# Reshaping a nanobody loop against a HIT family protein

The target is a histidine triad (HIT) family protein from Kutzneria kofuensis, possibly a single domain of it.

Target sequence: MPIAPGHTLVIPTAHITDIFDAEPSVLAASMVLVRRVADGMRSALGAQGVNILNASGPGSEQSVPHLHFHVIPRWGNDNFTTWPAGRSQHQIDDDPVRLSAMGTAPPVDGGSAHRRAQE

Starting nanobody: QVQLVESGGGLVQAGGSLRLSCAASGRTSDIYRMGWFRQAQGKEREFVATIIWSDGSTYYTNSVKGRFTISRDDATNTVYLQMNSLKPEDTAIYYCAALTVEVSLPPLRVEDMNYWGQGTQVTVSS

Here is the predicted structure of the unmutated complex.
Amino acid sequence: MPIAPGHTLVIPTAHITDIFDAEPSVLAASMVLVRRVADGMRSALGAQGVNILNASGPGSEQSVPHLHFHVIPRWGNDNFTTWPAGRSQHQIDDDPVRLSAMGTAPPVDGGSAHRRAQE
Amino acid sequence: QVQLVESGGGLVQAGGSLRLSCAASGRTSDIYRMGWFRQAQGKEREFVATIIWSDGSTYYTNSVKGRFTISRDDATNTVYLQMNSLKPEDTAIYYCAALTVEVSLPPLRVEDMNYWGQGTQVTVSS
């Protein structure tokens, strides 16, 4: 069911469950086409913006176990809401080691730690 | 992960016919659609014909409609381009291309395809 006029799916045909199982070349080929679709939404449908959505893995509400990207055209006052009103209720402790594992700058010697706001 | 090999090009007189073949190998189950593009000397590569693998739907550029037919053989993973009533302006290098991502993008552009063959020369003499 389309969420909006022109809502388009971009689907690698390889049997890939989610973004974690995808080879870089498959992701690159998919994003080339996502961009092509998004450009067409702007030029042909008059979209002011585009959302690109993917749900991968448990807890993300992925309903189909095959990697796919939603490309959704947006217009002002279209009554589609991208971001949920609430915040995540999940708690992560302030462990500098766990936070740095996300590929941000590692903690430096001297007690400084790069920490993402999870509070 | 997909390899494409074209064959069947050559020299033919105007009004004649040629059949191009494109054999796909490798991860051919990933193919969503295949097609033919061509490049005349001094021009940009342009779309000629395409076939969607799952349902056999075909699309053609206007200048070849009624003269060219694209078809497939699932058993051999081969796509054909039957070219009839050839004209000197059909002279070009013909390239087979494949797309392994499902998306609705008619007409196809060169930038949309992620696998290409080496090309085969078609020359139509007057």
């Amino acid at each position: 069911m389309p969420i909006a006029p022109g809502h388009t799916l971009v689907i690698p045909t390889a049997h890939i469950t989610d973004i974690f199982d995808a080879e870089p070349s498959v992701l690159a080929a998919s994003m080339v086409l996502v961009r092509r679709v998004a450009d067409g939404m702007r030029s042909a449908l008059g979209a002011q913006g585009v959302n690109i959505l993917n749900a991968s893995g448990p807890g993300s509400e992925q309903s189909v176990p095959h990697l796919h990207f939603h490309v959704i055209p947006r217009w002002g006052n279209d009554n589609f809401t991208t971001w949920p009103a609430g915040r995540s209720q999940h708690q992560i402790d302030d462990d500098p080691v766990r936070l740095s594992a996300m590929g941000t700058a590692p903690p430096v010697d001297g007690g400084s730690a790069h920490r993402r706001a999870q509070e | 992960q997909v390899q494409l090999v074209e064959s069947g090009g050559g020299l033919v007189q105007a009004g004649g016919s040629l059949r191009l073949s494109c054999a796909a190998s490798g991860r051919t189950s990933d193919i969503y659609r295949m097609g033919w593009f061509r490049q005349a000397q001094g021009k940009e590569r342009e779309f000629v014909a395409t076939i969607i693998w799952s349902d056999g739907s075909t699309y053609y550029t206007n200048s070849v409609k009624g003269r060219f037919t694209i078809s497939r053989d699932d058993a051999t993973n081969t796509v054909y381009l039957q070219m009839n009533s050839l004209k000197p302006e059909d002279t070009a290098i013909y390239y087979c291309a494949a797309l392994t991502v499902e998306v609705s993008l008619p007409p196809l552009r060169v930038e949309d395809m992620n696998y290409w063959g080496q090309g085969t020369q078609v020359t139509v003499s007057s």

The site combines a strand around Ile11, the following loop with Thr13, and a helix carrying Ala29, Leu33 and Arg36. The nanobody meets it mainly through CDR3. Numbering is sequential along each chain, without an antibody scheme.

Every structure and outcome here is a model's prediction, and none has been measured in a lab. Each variant is made from the running best and compared with it. Changed residues always belong to the binder, and lie in CDR3 unless noted.

## 1. E102Y+R109G

Glu102 pairs backbones with the target's Ile11 and packs against it, while Arg109 lies against the like-charged target Arg36. What do tyrosine and glycine do here?

Prediction: The variant ranks about level and is not kept. Tyr102 preserves both contacts, and Gly109 only grazes the helix. Binder Ser104 gains hydrogen bonds to target Leu9, but binder Val103 and Leu105 lose packing, so gains and losses may cancel.

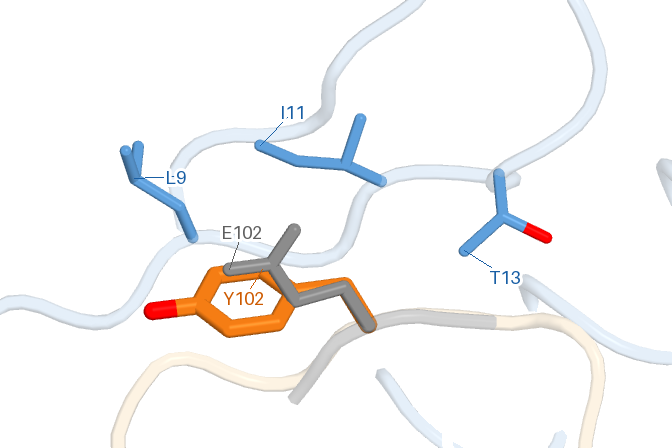
E102Y beside target Leu9, Ile11 and Thr13, with the old side chain gray, the new one orange and the target's residues blue. Here and below, any dashes link polar atoms that lie close in one sampled model; only those that persist from model to model count as bonds in the text.

## 2. L105Y

Leu105 rests on the target's Leu33 and Arg36. How does an aromatic ring fare there?

Prediction: It ranks far lower, and the model cannot place the binder with confidence. Tyrosine is probably too bulky or polar for this spot.

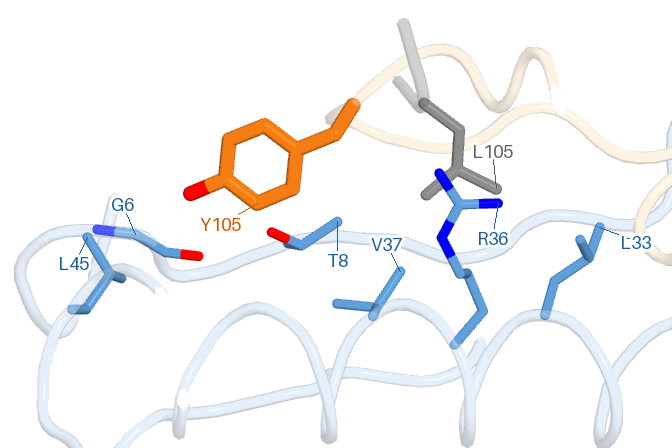
L105Y laid onto the earlier design's pose, near target Leu33, Arg36 and Val37.

## 3. P107I

The backbone of Pro107 hydrogen-bonds to target Arg36. What follows when isoleucine replaces it?

Prediction: The variant outperforms the start in silico and becomes the running best. The hydrogen bond stays, and binder Leu105 loses its packing on target Leu33. The contacts do not explain the gain, though removing proline's ring may let the loop settle more easily.

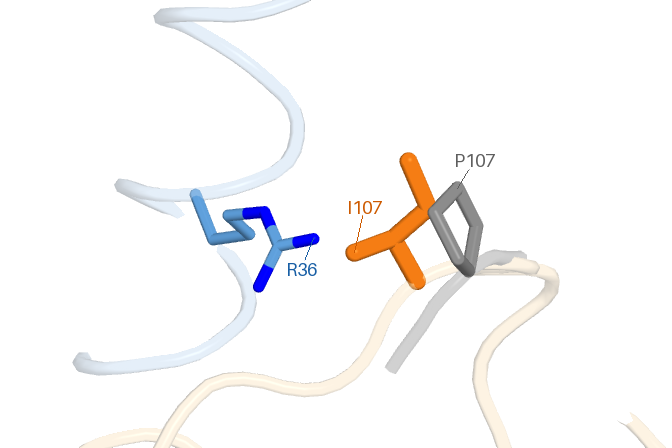
P107I next to target Arg36.

## 4. T100N+D112N

Thr100 makes backbone hydrogen bonds with target Thr13. Asp112 packs on target Leu33 and forms a salt bridge with Arg36. What if both become asparagine?

Prediction: The pair ranks far lower, with no reliable binding arrangement. Neutral Asn112 cannot form the salt bridge, a plausible cost, but the two changes cannot be separated here.

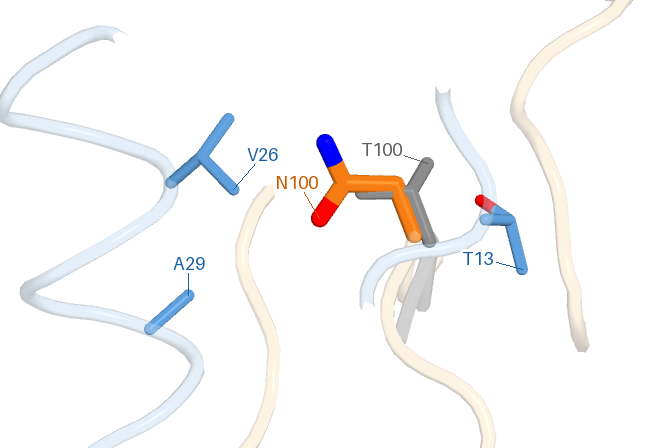
T100N with target Thr13, Val26 and Ala29.

## 5. T100N+L105Y

Thr100 bonds to target Thr13, and Leu105 now packs only on target Arg36. How do asparagine and tyrosine combine?

Prediction: This variant underperforms badly in silico, and its placement is uncertain. L105Y alone did the same to the starting design, so it may be sufficient explanation.

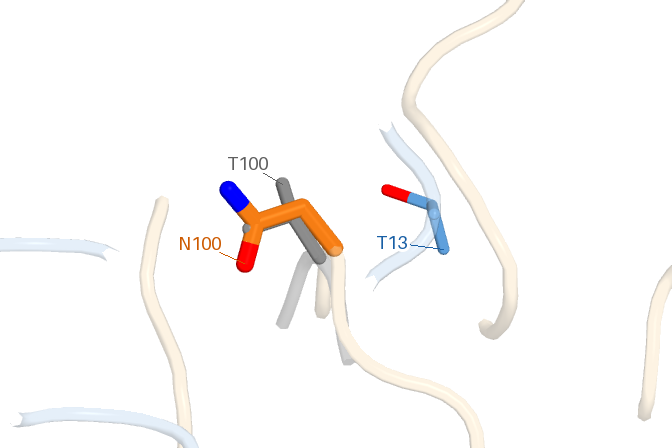
T100N beside target Thr13.

## 6. E102K+I107D

Glu102 lies along target Ile11, and Ile107 bonds to target Arg36 through its backbone. What comes of reversing one charge and adding another?

Prediction: The variant ranks higher, and both changes carry forward. Lys102 keeps the Ile11 contacts, while Asp107 adds a salt bridge to its hydrogen bond with Arg36. That charge pairing is the likeliest reason, although neither change is tested alone.

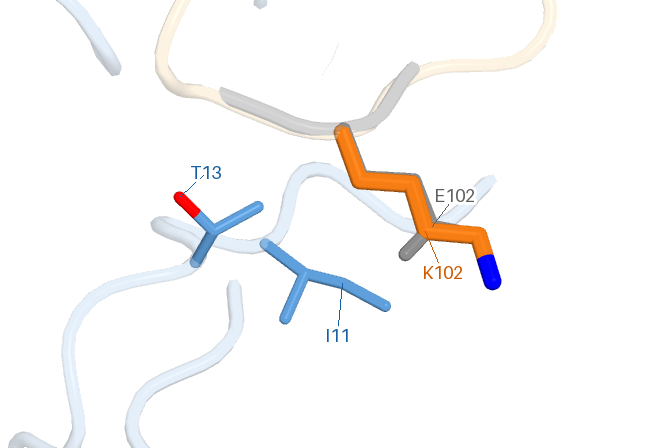
E102K near target Ile11 and Thr13.

## 7. T100N

Thr100 still holds target Thr13 by backbone hydrogen bonds. What does asparagine do by itself?

Prediction: It ranks lower. The hydrogen bonds survive, binder Leu105 picks up target Val37, and binder Asn114 loses target Ala29. Threonine branches at its beta carbon and favors an extended backbone, so it may support this strand-like pairing better.

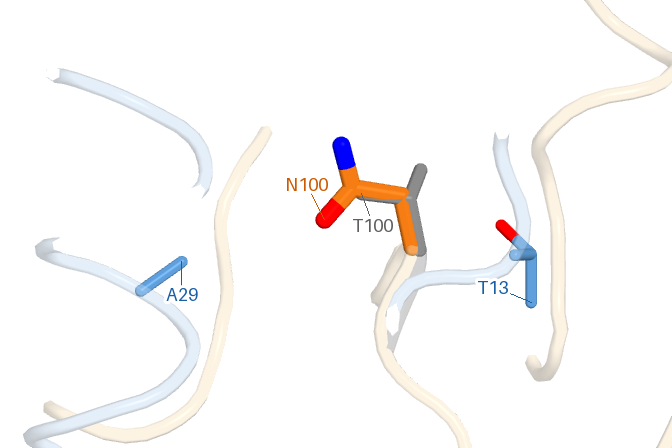
T100N with target Thr13 and Ala29.

## 8. L105I

Leu105 leans on target Arg36. Does the model distinguish it from its isomer?

Prediction: The ranking hardly moves, and leucine stays. Ile105 only brushes target Leu33, Arg36 and Val37, while binder Asp112 gains packing on Arg36. An aliphatic side chain of this size seems to fit where tyrosine does not.

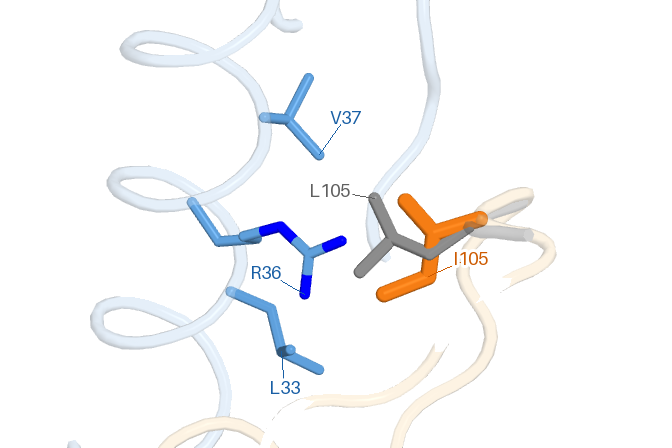
L105I among target Leu33, Arg36 and Val37.

## 9. L99N+V101I

Leu99 packs on target Leu33, and Val101 sits among target Pro12, Ala29, Ser30 and Leu33. What happens when the first turns polar and the second grows?

Prediction: Together they outperform the running best in silico and replace it. Asn99 makes only faint contact with Leu33, Ile101 keeps all of valine's partners, and binder Asp112 gains packing on target Arg36. Isoleucine's extra carbon may fill the space between strand and helix better, but the credit cannot be divided.

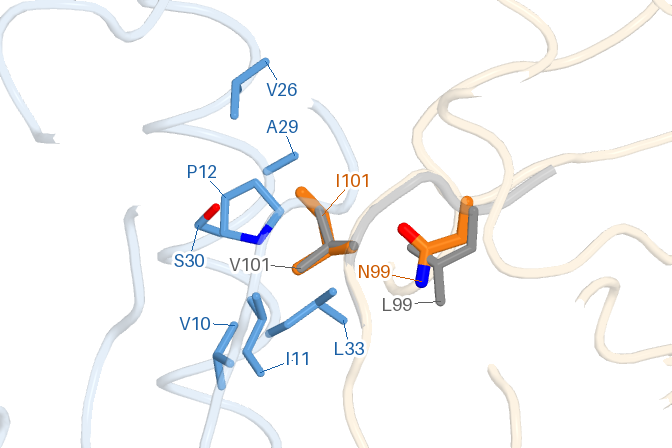
V101I and L99N near target Pro12, Ala29, Ser30 and Leu33.

## 10. T100M

Thr100 pairs with the backbone of target Thr13. How does a long, nonpolar side chain compare?

Prediction: Methionine underperforms in silico. Its hydrogen bonds are the same, so contacts give no explanation. Like asparagine, it lacks threonine's beta branch and hydroxyl, either of which may steady the loop.

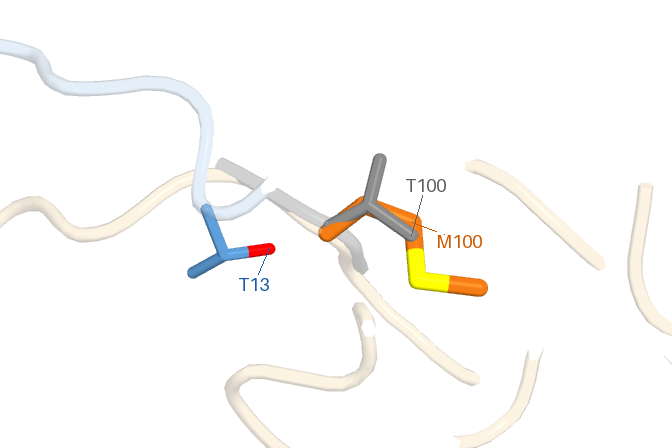
T100M beside target Thr13.

## 11. R109D+V110P

Arg109 packs against target Arg36 despite their shared charge, and Val110 has no lasting target contact. What do aspartate and proline bring?

Prediction: The rank is essentially unchanged, and neither is adopted. Asp109 forms a salt bridge with Arg36, and Pro110 makes no steady contact. Arg36 already pairs with binder Asp107 and Asp112, so another acid may add little, or proline may offset a gain.

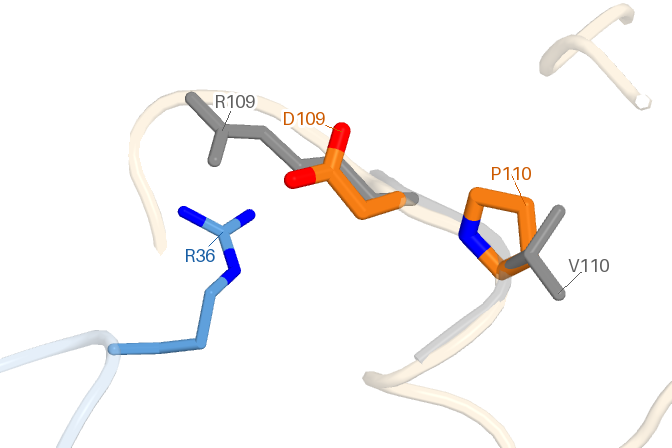
R109D and V110P near target Arg36.

## 12. Y32G+L108A

Tyr32, in CDR1, just grazes target Thr13, and Leu108 is similarly marginal at target Arg36. What is the effect of trimming both?

Prediction: The variant ranks far lower. Both light contacts persist and binder Leu105 gains target Val37, but binder Lys102 loses its packing on target Ile11 and Asp107 its backbone bond to Arg36. One or both trimmed side chains probably brace CDR3.

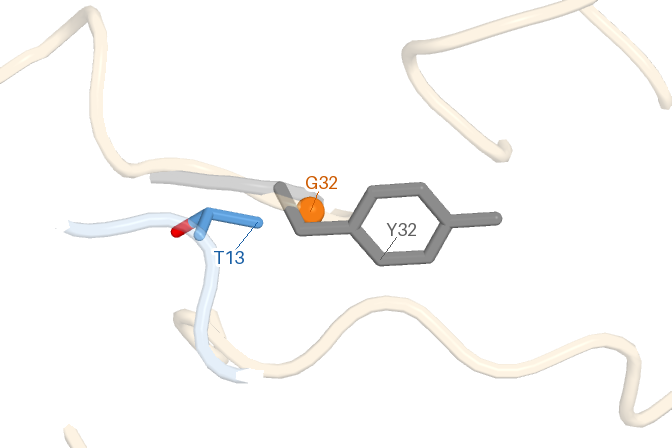
Y32G near target Thr13.

## 13. I101F+R109G

Ile101 nestles among target Pro12, Ala29, Ser30 and Leu33, while Arg109 flanks Arg36. How does enlarging one and shrinking the other play out?

Prediction: The result ranks far lower, with no dependable model of the complex. Gly109 was tolerated in variant 1, so suspicion falls on phenylalanine overfilling the space.

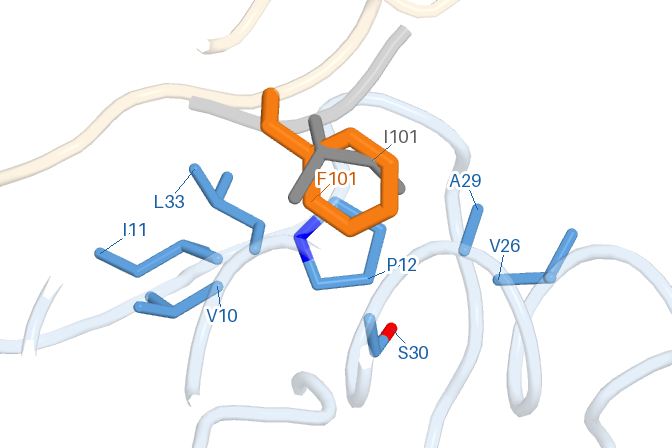
I101F with target Pro12, Ala29, Ser30 and Leu33.

## 14. N114F

Asn114 packs on target Ala29. What does phenylalanine do on this part of the helix?

Prediction: It ranks on a par with the running best, which stands. Phe114 reaches target Val32 and Leu33 as well as Ala29. There is apparently room for a ring, but the extra contact brings no clear benefit.

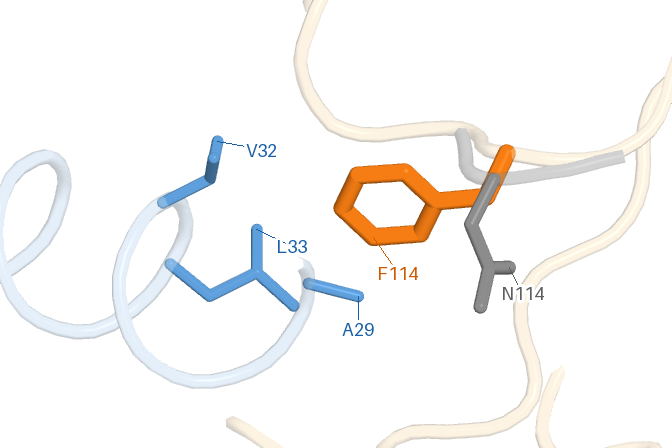
N114F against target Ala29, Val32 and Leu33.

## 15. S104A

Ser104 lightly touches target Val37. Does its hydroxyl matter?

Prediction: The two rank about equally, and serine remains. Ala104 has no consistent target contact, suggesting that the hydroxyl contributes little.

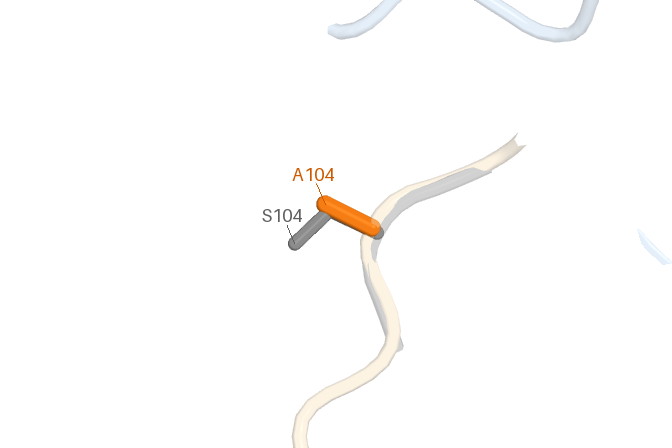
S104A, with no target residue close enough to be drawn.

## What this target wants

The overall best is variant 9, which carries L99N+V101I+E102K+P107D. It ranks far higher than the start, and its interface is predicted with confidence.

Final nanobody: QVQLVESGGGLVQAGGSLRLSCAASGRTSDIYRMGWFRQAQGKEREFVATIIWSDGSTYYTNSVKGRFTISRDDATNTVYLQMNSLKPEDTAIYYCAANTIKVSLPDLRVEDMNYWGQGTQVTVSS

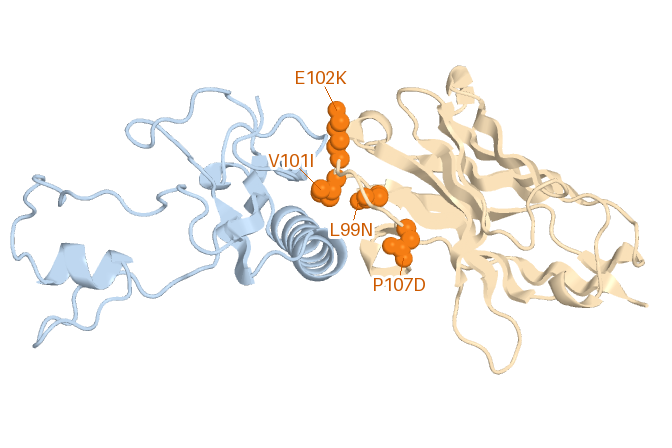
The final complex, with the target pale blue, the binder pale orange and side chains that differ from the start as orange spheres.

The predictions favor a CDR3 that pairs its backbone with target Thr13 and Ile11 through binder positions 100 and 102. Threonine is preferred at 100, whereas 102 accepts varied side chains. Binder positions 101, 103 and 105 supply aliphatic packing: isoleucine between strand and helix, valine on target Val10 and Leu33, and leucine or isoleucine near Arg36. Aspartates at binder 107 and 112 complement that arginine's charge.

The predictions argue against tyrosine at binder 105, asparagine or methionine at 100 and, less certainly, phenylalanine at 101 or loss of the charge at 112. They also discourage trimming binder Tyr32 and Leu108 together, however slight their direct contacts appear.